# Variants of a minibinder against Immunity protein 26

Our target is Immunity protein 26 from Streptomyces: MLRKYGNGDVFSIPVTDEKKSIAQVVEKLRGNVLLAVFSELLDVDDSRDVESFELDQPIFLLETMDLRIKDGIWSALGNREVSRNIVPPEYKVWVEPPGEYRIQDIRGNVGVAISAQRASEMKLQKSFSPAVVEAALRGFHGFGPWRPAFDELTF

We start from this 67-residue minibinder: MKTIKEILAEFKKDKEIRKIFRHLAKDDRDGELNFYLETNGKSYLVKAIKKGRIIRVYEIKLIASLN

In silico complex, binder last:
Amino acid sequence: MLRKYGNGDVFSIPVTDEKKSIAQVVEKLRGNVLLAVFSELLDVDDSRDVESFELDQPIFLLETMDLRIKDGIWSALGNREVSRNIVPPEYKVWVEPPGEYRIQDIRGNVGVAISAQRASEMKLQKSFSPAVVEAALRGFHGFGPWRPAFDELTF
Amino acid sequence: MKTIKEILAEFKKDKEIRKIFRHLAKDDRDGELNFYLETNGKSYLVKAIKKGRIIRVYEIKLIASLN
């Protein structure tokens, strides 16, 4: 465990050899993070202060493993308060007994039962490797293909 | 179409994917796991059941290949 991090920490994410983007830890989970990813596309030598970025309108909101944060591939830029526009998702989970969907929050807490109609509009919990996050950023910015799986990173 | 065992053998060649599996095994929550991986230009959805530190993969779906 090489690097520590917490809620609101902002990281650069490599997109290509020449370009990077930025992301913010919205919520530190048990090894995973809820990560907001933004549309900024910067030269890799960009040294702008963390306060200069717009962090209200993420392009992705997803759970990922914190492996590239811990190893420093995603480099720390500083800390910013997480925007109130960024709302953690809720998931559905199948519970037996009695055999129904319930709400599950990002920490795994199971809540109330939900109707079949509501469950049809909700997602199961899922996470994305750091490599998939970087590939989706390349697709978003036109450096690689947009794959249907990347729709799952959006909200 | 490759079998789950064949795809898992390919996953074992990727150091970061091995780290992901070790990372997920350490979680104290049991139950359904759904996670996306990418290796060798291919994206996969992995579906598994976690019981303690054991992760039983029951489905791997190839989502896309760059070829």

Every structure and binding effect here is predicted by computation, and none is measured.

## The patch around target R147

We begin with L66->M, in a binder loop that rests against target P145 and R147. Next to the template, meaning our best design so far, this variant is predicted to bind about equally well. Methionine keeps only R147, so the P145 contact may matter little.

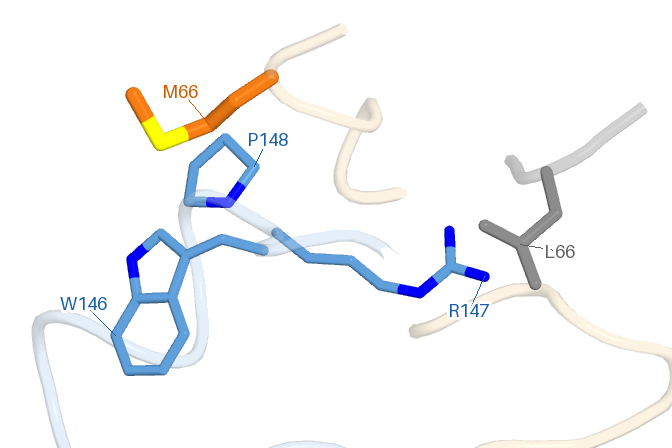
L66->M near target W146, R147 and P148, with the old binder overlaid on the new pose, the old side chain gray, the new one orange and target residues blue. Each close-up shows one of several predicted models, with close polar atoms joined by dashes; a bond that most other predictions lack is treated as absent in the text.

On the binder's first strand, E38->S replaces a glutamate that forms a salt bridge with target R147. In the model, this seems to disfavor complex formation. Serine only grazes target S129 and V132, probably too little to make up for the bridge.

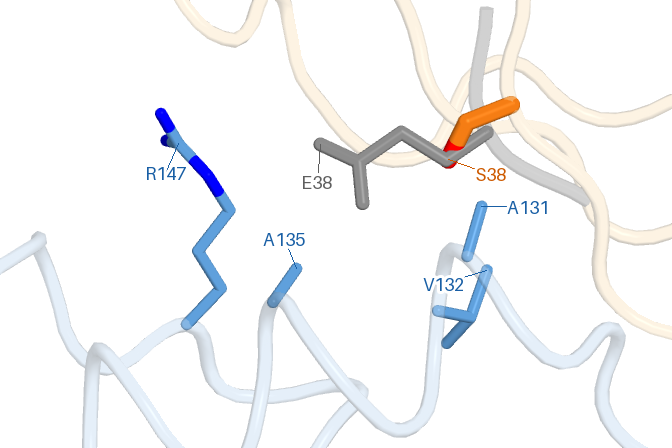
E38->S with target A131, V132, A135 and R147.

G41->Q alters a binder loop residue that just brushes target R147. Predicted affinity stands level with the template's. The glutamine hydrogen-bonds to R147 through its backbone, which needs no particular side chain.

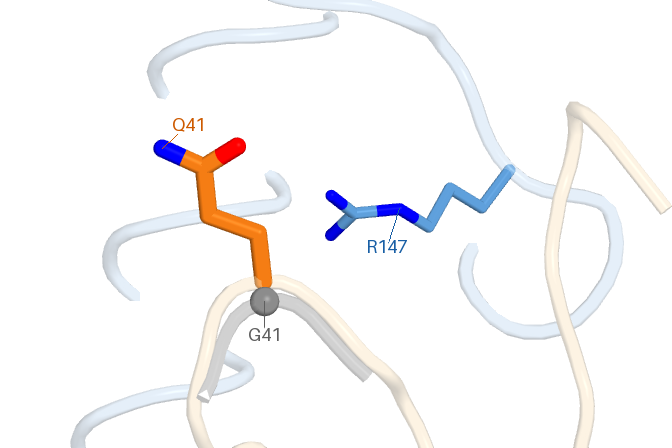
G41->Q beside target R147.

## The second helix and the loop beyond it

Now take E16->H, on the binder's second helix, where glutamate pairs with target R68. This variant is predicted to be a far weaker binder than the template. Histidine finds no stable partner, and binder I20 loses target M65 and S129, suggesting that position 16 helps seat the helix.

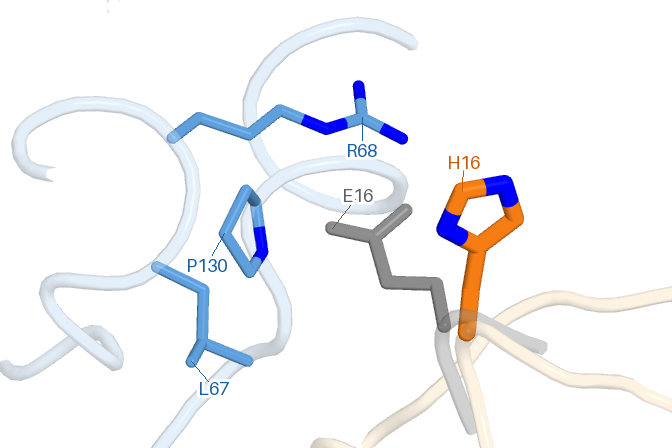
E16->H with target L67, R68 and P130.

E16->L trades that same charged partner of R68 for a hydrophobic residue. Computed affinity is sharply reduced. The model cannot place this binder reliably, so we have no contacts to interpret.

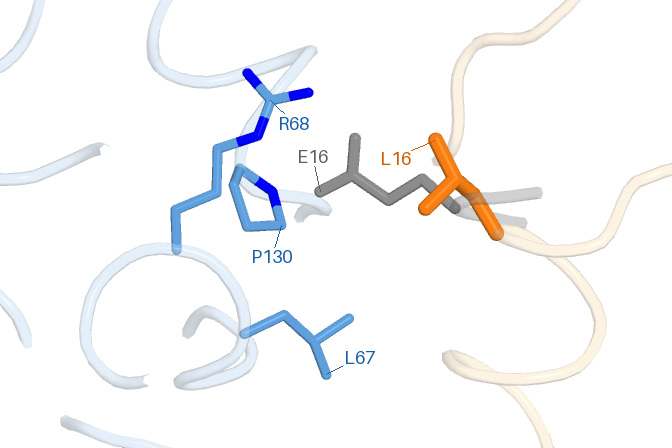
E16->L with target L67, R68 and P130.

Further along the helix, L24->I reshapes a side chain lying against target M65. This variant is predicted to bind better, and it becomes the template. Isoleucine hardly reaches M65, so the contacts don't explain the gain.

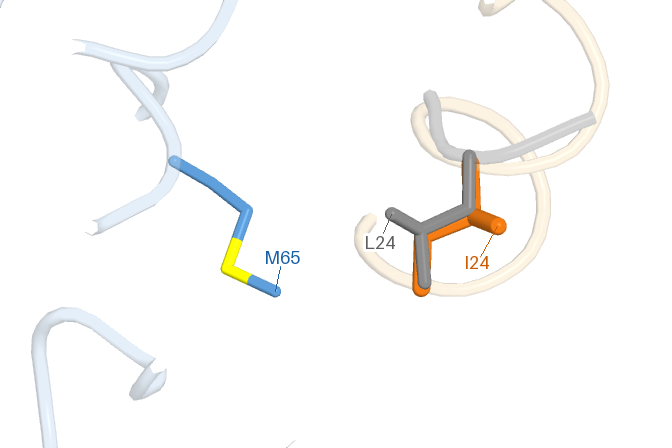
L24->I beside target M65.

Next we pair K19->R with D28->G. The binder's helical K19 skims target L67, while its loop residue D28 leans on target R30 and forms a salt bridge with it. Together the changes seem to favor the modelled complex, and we carry both forward. R19 settles against L67 and bridges to target D71, while the backbones of binder D27 and G28 hydrogen-bond to R30. Arginine's reach or glycine's flexibility could be helping, but this variant cannot separate them.

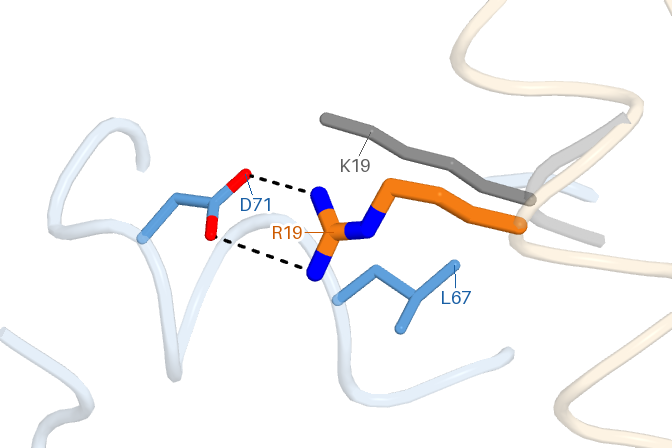
K19->R with target L67 and D71.

In the same binder loop, R29->L replaces an arginine lying against target G108 and Q125. Expected affinity stays level with the template's. Leucine makes only glancing contacts, and binder N34 loses its hydrogen bond to the Q125 backbone, so these interactions appear dispensable.

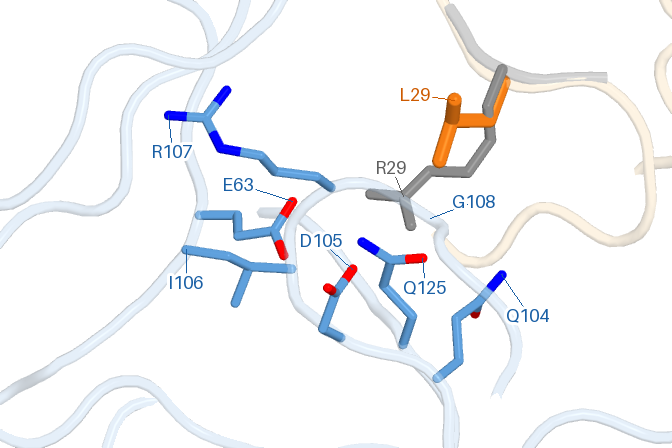
R29->L with target R107, G108, Q125 and their neighbors.

Back on the helix, H23->K replaces a histidine that touches target G31 and M65 and hydrogen-bonds to N32 and the G31 backbone. The variant is no different from the template in predicted binding. Lysine contacts target G31 and L67 and bridges to D66, a gain perhaps offset by the lost hydrogen bonds and the like charge of target K70.

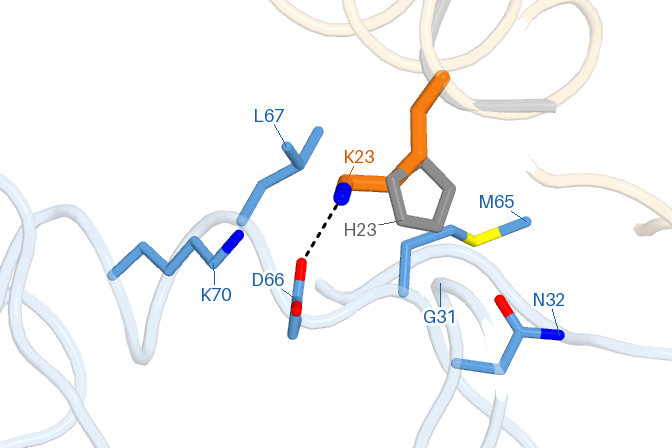
H23->K with target G31, N32, M65, D66, L67 and K70.

## The binder's strands and nearby loop

On the second strand, S43->I replaces a serine that hydrogen-bonds to target R147. Predicted affinity improves, and this is our new template. Isoleucine meets target F150, and burying these two hydrophobic side chains plausibly helps. R147 also switches binder partners, giving up E38 and the G41 backbone for A64 and the S65 backbone.

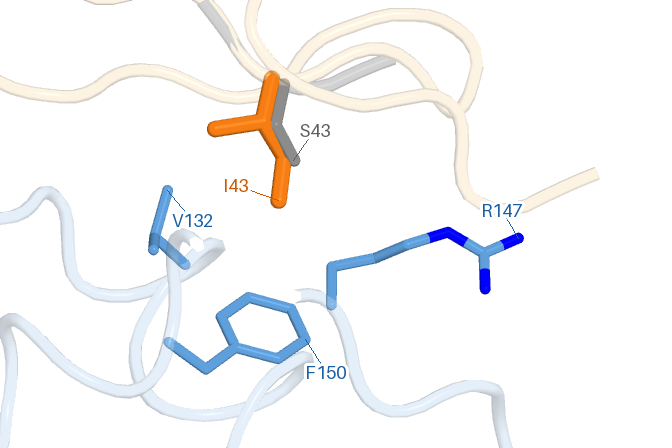
S43->I with target V132, R147 and F150.

Now consider E16->D with Y36->K. Binder E16 pairs with target R68, while Y36, on the first strand, lies against target K126 and F128 and shares backbone hydrogen bonds with S127 and S129. Next to the template, this variant is predicted to bind worse. The R68 bridge and those backbone bonds survive. K36 gains a bridge to target E152 but sits near the positive K126, and binder I20 loses target M65. Repulsion or aspartate's shorter reach could be responsible; we cannot tell which.

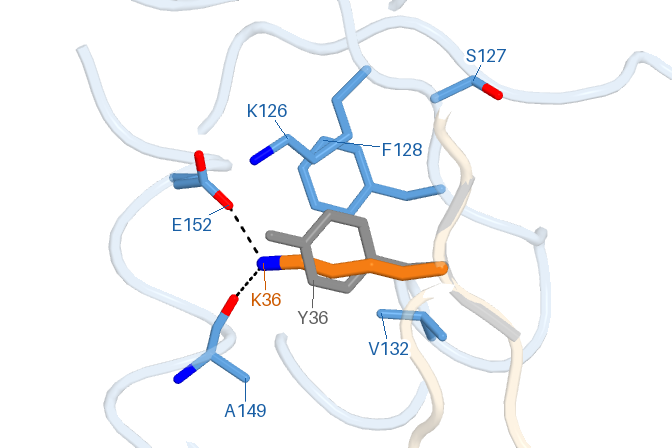
Y36->K with target K126, F128, A149 and E152.

I43->Y puts an aromatic ring where the binder's isoleucine meets target F150. Relative to the template, this seems to disfavor the computed complex. Tyrosine touches target V132, A135, R147 and F150, but binder L66 loses P145 and F150. The larger ring may crowd this patch.

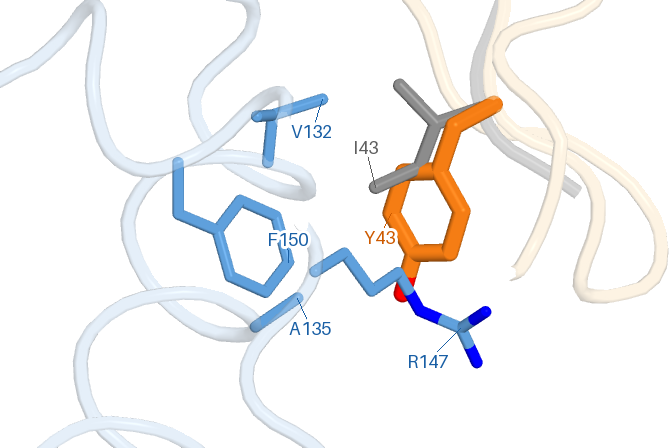
I43->Y with target V132, A135, R147 and F150.

R29->N shortens the binder's loop arginine, which in this template rests on target R107 and hydrogen-bonds to Q125. Predicted affinity stands about where it did. Asparagine only brushes target R30, R107 and G108, again suggesting that position 29 contributes little.

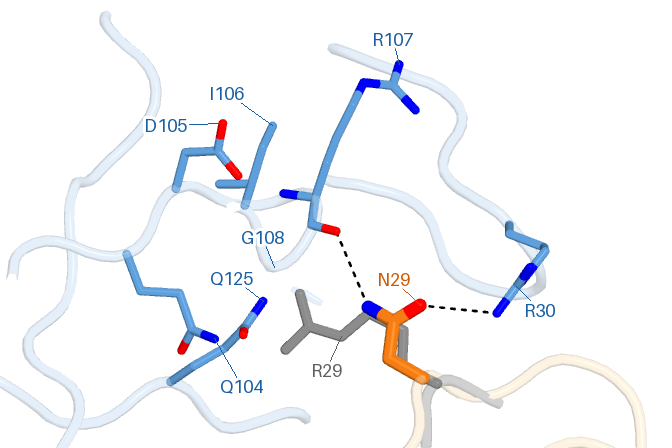
R29->N with target R30, R107, G108 and Q125.

Y36->G removes the binder ring that lies against target K126 and F128. In modelled binding, the variant is much the same as the template. Glycine keeps the backbone bonds to target S127 and S129, so this pairing probably matters more than the ring.

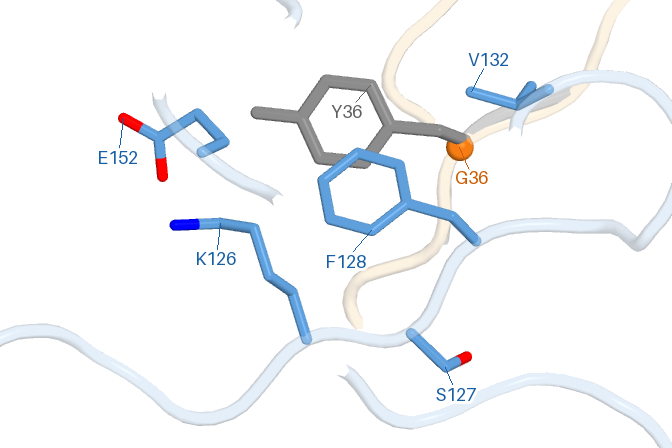
Y36->G with target K126, S127, F128, V132 and E152.

## Contacts along the target's helices

We now combine R19->K with L66->I. Binder R19 engages target L67 and D71, and binder L66 sits against target P145 and F150. Computed affinity is essentially unchanged. Lysine gives up the D71 bridge and isoleucine keeps only P145, while binder R29 gains a bridge to target E63. The lost contacts may be minor, or compensated.

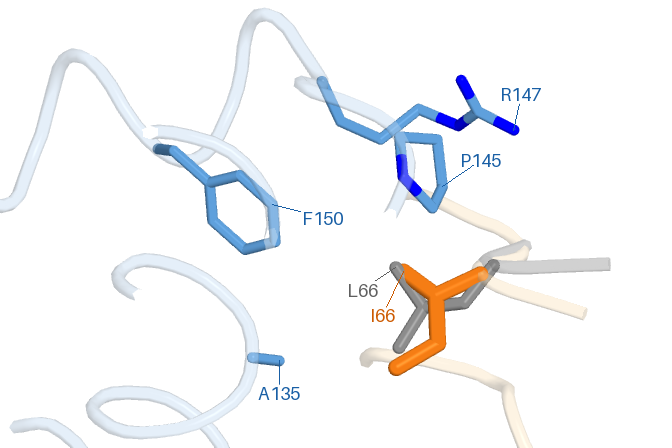
L66->I with target A135, P145, R147 and F150.

Another variant joins R19->K to E38->M, replacing the same partner of target L67 and D71 along with a glutamate that now only skims target S129, A131 and V132. It is predicted to bind about as well as the template. The D71 bridge goes again, and methionine nestles against target A131 and A135. The effects may cancel, or both may be small.

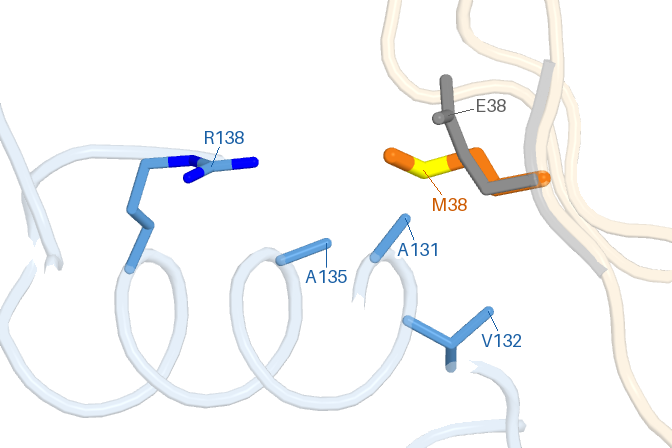
E38->M with target A131, V132, A135 and R138.

With E16->W, a large ring replaces the binder glutamate that pairs with target R68. The prediction seems to leave complex formation unaffected. Tryptophan lies against target R68 and I73, and its broad face may stand in for the salt bridge in a way that histidine and leucine do not.

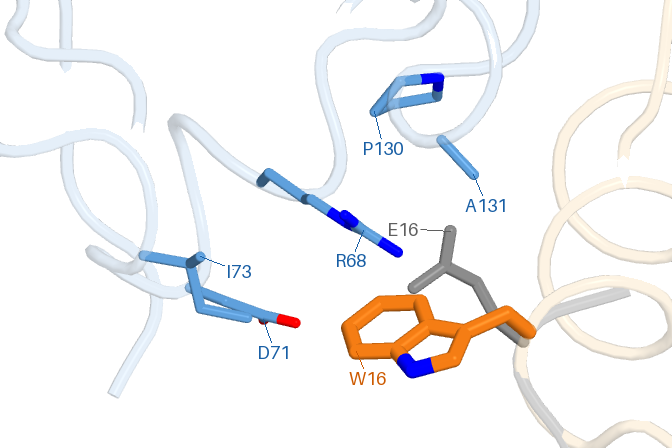
E16->W with target R68, D71, I73, P130 and A131.

## The interface as a whole

Our best design carries K19->R, L24->I, D28->G and S43->I. It is predicted to bind far better than the start, and its interface is modelled with confidence.

Here is its sequence: MKTIKEILAEFKKDKEIRRIFRHIAKDGRDGELNFYLETNGKIYLVKAIKKGRIIRVYEIKLIASLN

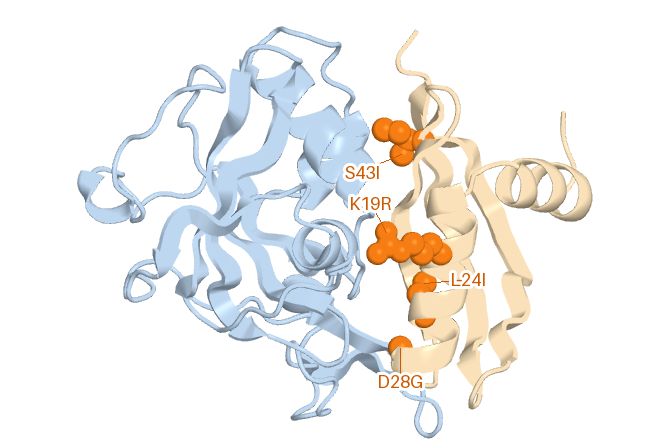
The final complex, with the target pale blue, the binder pale orange and side chains that differ from the start as orange spheres.

So what does this target want? On the binder's second helix, the predictions favor glutamate or tryptophan at 16 to engage target R68, and strongly disfavor histidine or leucine. Binder I20 and H23 cover target M65, though lysine also serves at 23. Isoleucine is preferred to leucine at 24, for reasons that are unclear. R19 and G28 are favored as a pair, but lysine returns to 19 without evident cost in two combined variants, so we should not assume that arginine supplies the gain.

Along the strands, the models keep the backbone of binder position 36 paired with target S127 and S129. Tyrosine or glycine suits that position, while lysine there, together with aspartate at 16, is disfavored. At 43, they favor a medium-sized hydrophobic side chain against target F150, with isoleucine ahead of both serine and tyrosine. They also appear to favor keeping target R147 engaged, by binder E38 or by A64 and S65, so avoid removing its partner without a replacement. Binder loop positions 29, 41 and 66 tolerate the changes tried.